# Exploring a minibinder for a bacterial histidine kinase-like protein

The target is a bacterial histidine kinase/HSP90-like ATPase domain-containing protein.

Target sequence: MYQLLPALRGESGLDRVVESTVAEFQRTSEIPVRLTIGGSAASVPITVTIGLHNILQRRLSDILNSSTATEVEVDLTIEAGNISLSVSDDGVEDPVNGQMDTERQLAGELGAHIEIVGSHGSGTRMVVGLPIETNGGNLDQTGDN

Starting binder: SREELKRELERLAKEFREIVNKYPGEPFSPSDYDMFDLISREYAEAIETFSDKELEQLIRFLKEYIEYLIEKLEKRARQ

Co-folded model of the target and the binder:
Amino acid sequence: MYQLLPALRGESGLDRVVESTVAEFQRTSEIPVRLTIGGSAASVPITVTIGLHNILQRRLSDILNSSTATEVEVDLTIEAGNISLSVSDDGVEDPVNGQMDTERQLAGELGAHIEIVGSHGSGTRMVVGLPIETNGGNLDQTGDN
Amino acid sequence: SREELKRELERLAKEFREIVNKYPGEPFSPSDYDMFDLISREYAEAIETFSDKELEQLIRFLKEYIEYLIEKLEKRARQ
């Protein structure tokens, strides 16, 4: 019963999750996405991976539901001690009027900073940034950028 | 308590798998399967190594993902 989902590769991490999320969005929306992933996801904690995936999914779903974007750019940068995820689109909806409440809530629960920039007709850019610990088990390390 | 957090995580993992049975012939994306693979693989270690705060955070994000997934599948079923 509980083994009805096929295992894709058995090594899913943040980079793979973002890649497959973007690939599915392109297939279902027919909106091209430029995806850039820098750095290594090997040390990204599972909770951060799920949280950033949830934020990405909600943002892409919002873009699809608005049906005005013709292109999307997704940038994921993983550095020692810091992760940045950005999603940009050229849609015409105004992001400031109470949109993206779920993304803001999720970012806050993750401990991430979120910036949403854009104006009507000029597209929207969402940037989520958060510090991460690269040594599992012990979370008291400080001093990274 | 930590025992309650562990039970809640197990319940959420079971709920995720039961969603598959409710919507036959469908409809999970490759990213949903990646998420399930990640959760299934890392779940037991997370239970044993995470702090209570980290477990609470994980539970909140799993609940949010499951809620999003159900909403997505219900919208498809209505159309």

Every structure and binding effect here is computed rather than measured.

## Step 1

What do the binder mutations S29→P and D34→N do? In the starting design, the first reference, loop residue S29 hydrogen-bonds to target E24, while D34 in helix 2 salt-bridges target R16 and hydrogen-bonds to S12 and S20.

Prediction: They are predicted to diminish binding sharply. No reliable complex emerges, possibly because both the hydroxyl and the charge are gone.

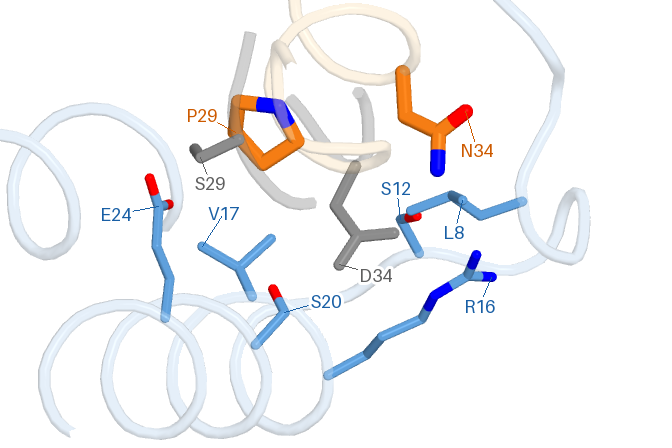
S29→P and D34→N overlaid on the reference pose near target R16 and E24, with old side chains gray, new ones orange and target residues blue. Dashes in these pictures mark polar contacts in a single prediction; the text follows the consensus of the predictions, so the two can differ.

## Step 2

How about S29→R with Y33→H? Binder S29 touches target E24; Y33, in helix 2, has no steady partner.

Prediction: Binding is predicted to diminish greatly. Although arginine could pair with glutamate, the binder finds no convincing placement, leaving the cause unclear.

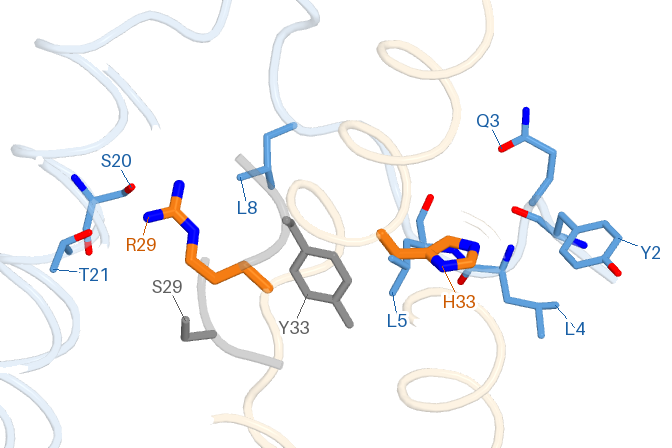
S29→R and Y33→H on the reference pose, near target Y2, S20 and T21.

## Step 3

What follows from P30→I and S31→H in helix 2? Both original residues contact target E24, and S31 also rests against target S20 and T21.

Prediction: The pair is predicted to diminish binding severely. The pose becomes uncertain; larger side chains may crowd this end of the helix.

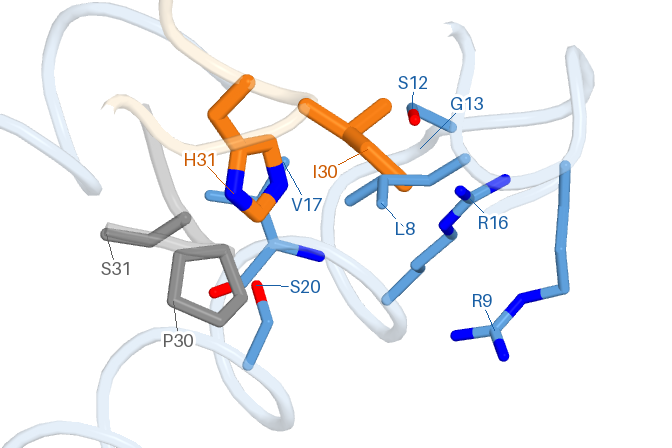
P30→I and S31→H on the reference pose, near target R16, V17 and S20.

## Step 4

What does M35→T do alone? This helix 2 methionine nestles against target V17, I50 and H53.

Prediction: It is predicted to diminish binding greatly. No dependable pose remains, suggesting that short, polar threonine cannot fill this largely nonpolar patch.

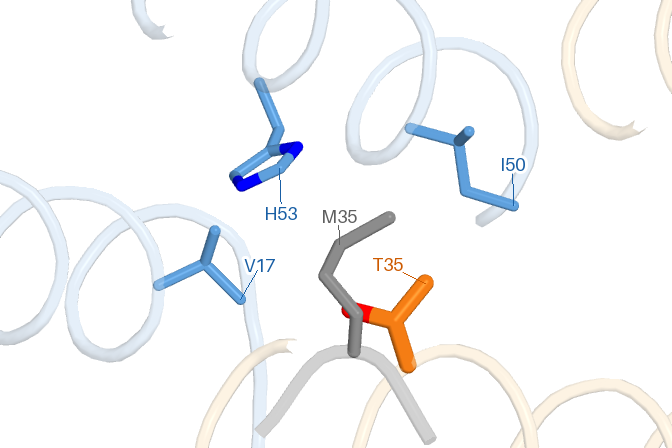
M35→T on the reference pose, with target V17, I50 and H53.

## Step 5

What if helix 3 takes R60→K and E64→I? R60 grazes target E109, while E64 salt-bridges target R58 and lies against L106.

Prediction: Together they are predicted to boost binding, and both enter the reference. K60 settles against target E109, and I64 brushes target N54, L106 and E109. Removing a negative charge near E109 may outweigh the lost salt bridge, though neither mutation is tested alone.

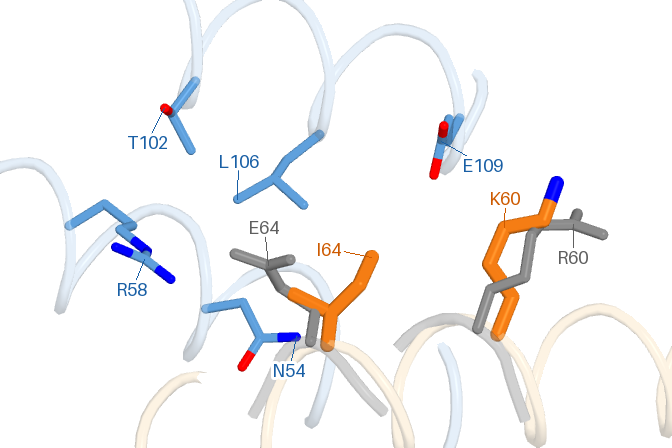
R60→K and E64→I with target R58, L106 and E109.

## Step 6

How does M35→T fare alongside L38→M? In the starting structure, these helix 2 residues cover a target patch including V17, I46, T49 and I50.

Prediction: This combination is predicted to diminish binding. The binder sits differently, with T35 skimming target N54 and M38 against target I50. Methionine at 38 apparently cannot replace the one lost at 35.

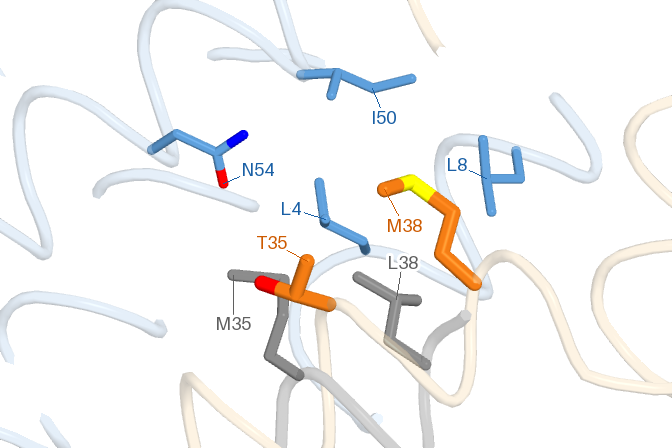
M35→T and L38→M near target I50 and N54, with the old binder laid onto the new pose.

## Step 7

What comes of N21→E and D37→E? N21, in helix 1, has no steady target contact; D37, in helix 2, just reaches target G10 and S12.

Prediction: The mutations are predicted to boost binding and are carried forward. E37 hydrogen-bonds to target S12, including its backbone, while E21 stays unengaged. Glutamate's longer reach is a plausible reason, but E21 may contribute too.

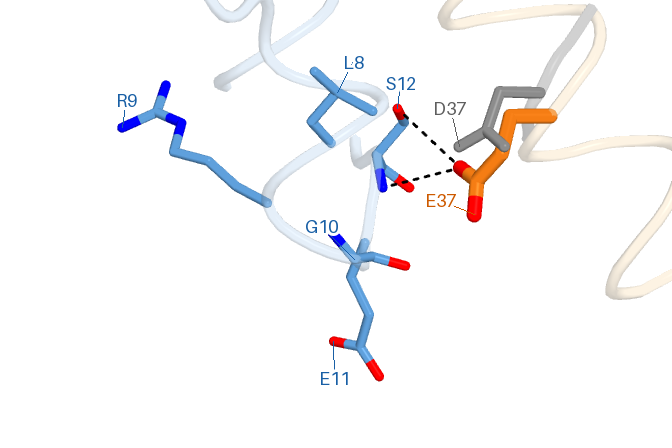
D37→E with target G10, E11 and S12.

## Step 8

What is the effect of E42→D? This helix 2 glutamate leans on target I46.

Prediction: Shortening it is predicted to diminish binding. D42 still meets I46, but binder E37 loses a hydrogen bond to target S12, and binder R41 approaches target R9. Repulsion between the arginines may add to the cost.

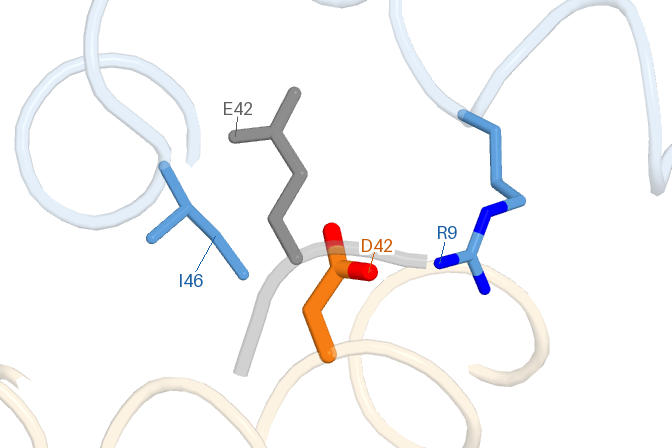
E42→D with target R9 and I46.

## Step 9

What happens with Q57→F and L58→S in helix 3? Both original residues touch target T47; Q57 also hydrogen-bonds to the target's E109 backbone, and L58 meets target I46.

Prediction: Binding is predicted to diminish steeply. The binder shifts, F57 keeps the T47 contact without the hydrogen bond, and S58 hardly reaches T47. Lost polar bonding and lost hydrophobic packing could each matter.

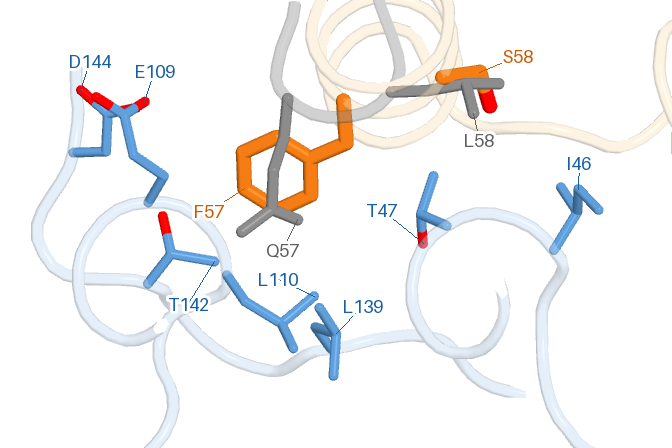
Q57→F and L58→S with target I46, T47 and E109.

## Step 10

How does F61→M compare? This helix 3 phenylalanine sits among target I50, G51, L106, E109 and L110.

Prediction: It is predicted to boost binding greatly and joins the reference. M61 trades target G51 for T47 and keeps the other contacts, while binder S31 gains a hydrogen bond to target H53. A flexible chain probably fits this pocket better than a rigid ring.

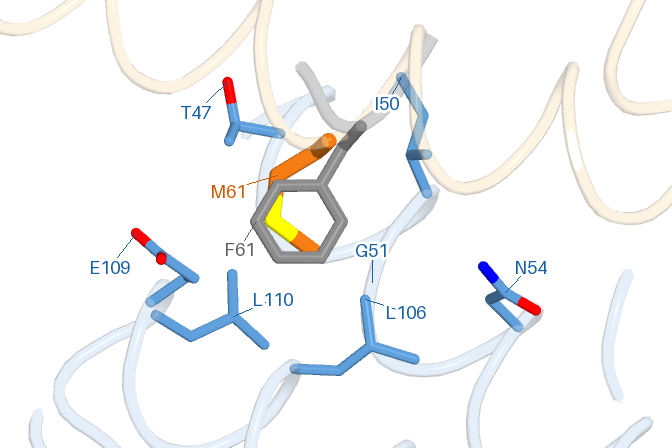
F61→M with target T47, I50, L106 and L110.

## Step 11

What about K60→H and K72→W in helix 3? K60 now salt-bridges target E109, and K72 grazes target Q57.

Prediction: These are predicted to diminish binding heavily. H60 hydrogen-bonds to E109, W72 brushes target N65, and a shift pulls binder S31 off target S20 and T21. Losing the salt bridge may be partly responsible.

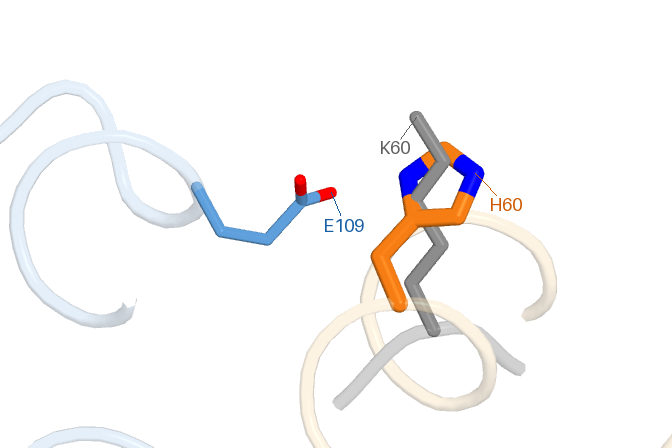
K60→H with target E109.

## Step 12

What does R41→K bring? In the reference, this helix 2 arginine has no lasting target contact.

Prediction: Binding is predicted to stay about the same. K41 only skims target S12, consistent with a charge-preserving swap at the interface's edge. The reference keeps R41.

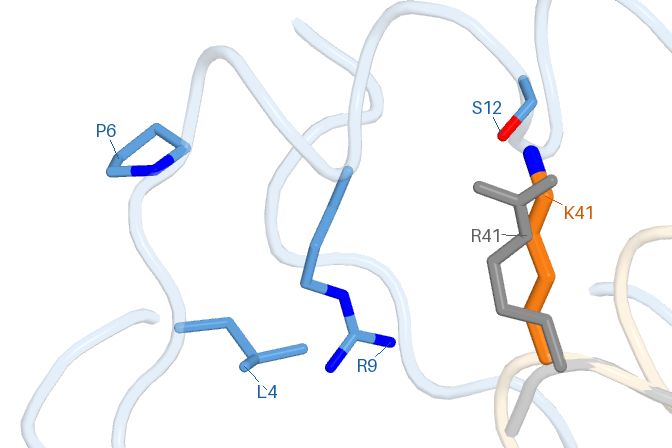
R41→K with target R9 and S12.

## Step 13

What results from Q57→A with M61→F? Binder Q57 touches target T47 and bonds to the E109 backbone; M61 lies between target I50 and L110.

Prediction: The pair is predicted to diminish binding greatly. The pose shifts, A57 has no steady contact, and F61 exchanges target T47 for G51. Reversing step 10 probably hurts, and the lost hydrogen bond may too.

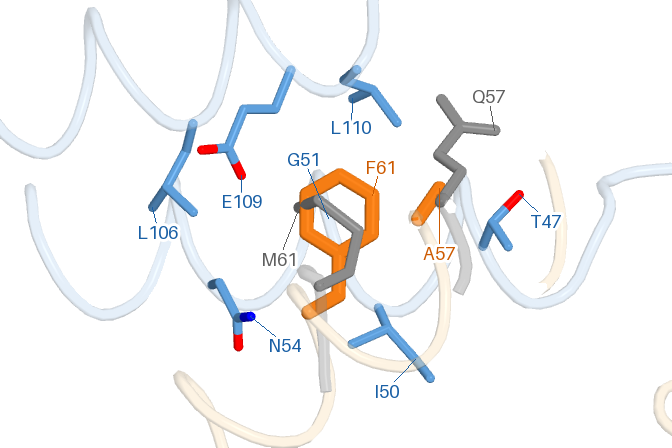
Q57→A and M61→F with target T47, G51 and E109.

## Step 14

How do R17→I in helix 1 and R41→F in helix 2 fare? Neither arginine steadily touches the target.

Prediction: Replacing both is predicted to diminish binding. I17 stays unengaged and F41 meets target R9, while binder I39 and Q57 lose packing against target I46 and T47, respectively. The contacts do not reveal which mutation is responsible.

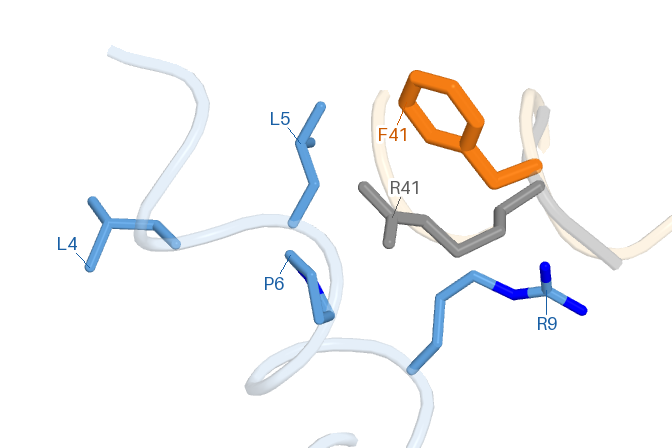
R41→F with target P6 and R9.

## Step 15

What does D52→E do? This helix 3 aspartate has no regular target partner.

Prediction: Predicted binding is essentially unchanged. E52 also lacks a partner and keeps the charge, which probably explains the result. The reference retains D52.

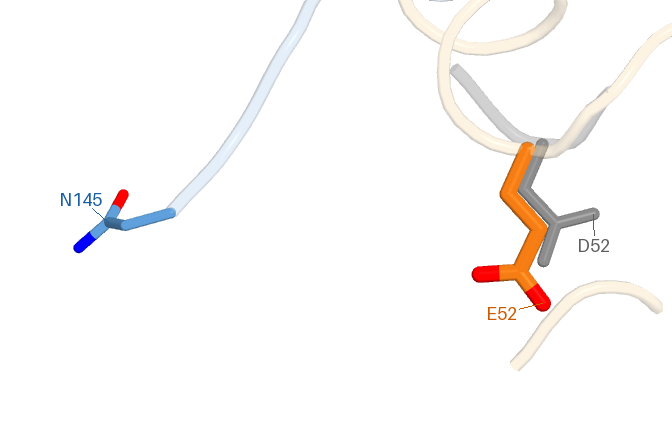
D52→E with target N145.

## Step 16

What if helix 2 takes S31→A and I39→V? S31 hydrogen-bonds to target T21 and H53, and I39 presses against target I46 and I50.

Prediction: Binding is predicted to hold roughly level, and neither mutation is kept. A31 retains packing against target S20 and T21, while V39's contacts fade. In the shifted pose, a new salt bridge from binder R41 to target E11 may compensate.

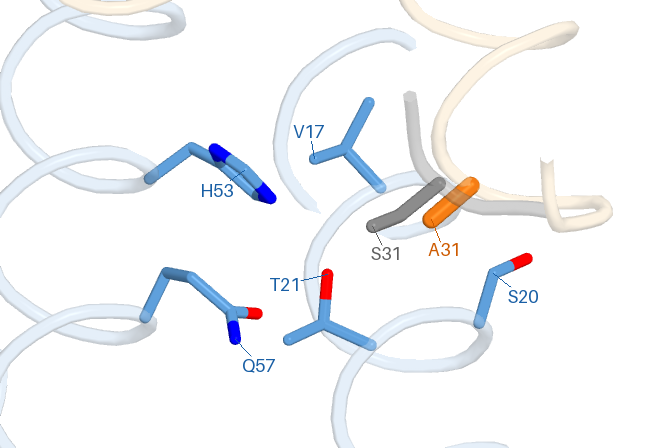
S31→A with target S20, T21 and H53.

## Step 17

What follows from S29→F and K60→G? Loop residue S29 rests on target E24, and K60 pairs with target E109.

Prediction: They are predicted to diminish binding sharply. The binder shifts, leaving F29 brushing target Q57, R58 and S61, and G60 scarcely touching E109. Added bulk, the lost charge or glycine's tendency to loosen helices could each contribute.

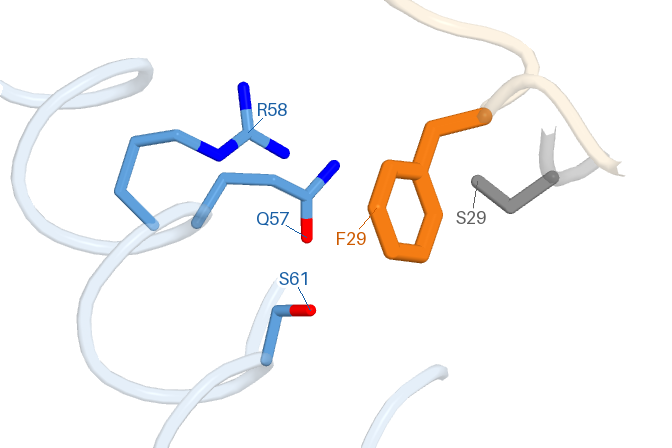
S29→F near target Q57, R58 and S61, with the old binder laid onto the new pose.

## What does this target want from a binder?

The best design, from step 10, carries N21→E, D37→E, R60→K, F61→M and E64→I, together predicted to boost binding greatly over the start.

Final binder: SREELKRELERLAKEFREIVEKYPGEPFSPSDYDMFELISREYAEAIETFSDKELEQLIKMLKIYIEYLIEKLEKRARQ

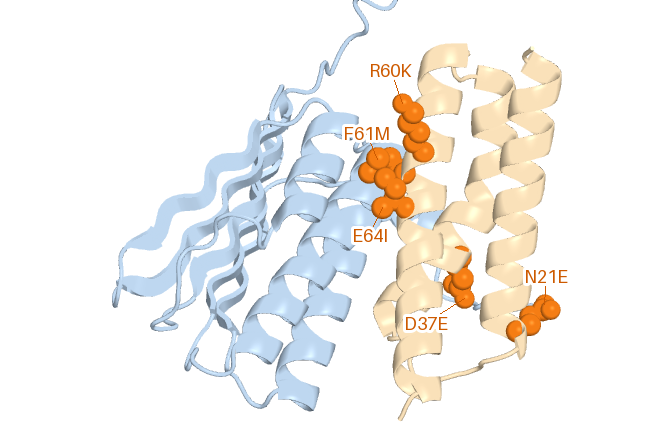
The final complex, with the target pale blue, the binder pale orange and mutated side chains as orange spheres.

The predictions favor a hydrophobic center on binder helices 2 and 3. M35, L38, I39, L58 and Y65 cover the target helix from I46 to H53, while binder M61 and I64 reach target L106. Single mutations support methionine over threonine at 35 and over phenylalanine at 61.

Around this center, they favor polar partners: binder D34 for target R16, and binder Q57 and K60 for target E109. These preferences rest on paired mutations, as does that for E37, which lacks a steady contact in the final complex. Compact residues appear to suit binder positions 29 to 31, and positions 41 and 52 tolerate conservative swaps.

The predictions argue against bulk at 29 to 31, small polar residues in the hydrophobic center, shortening E42, and removing the positive charge at 60.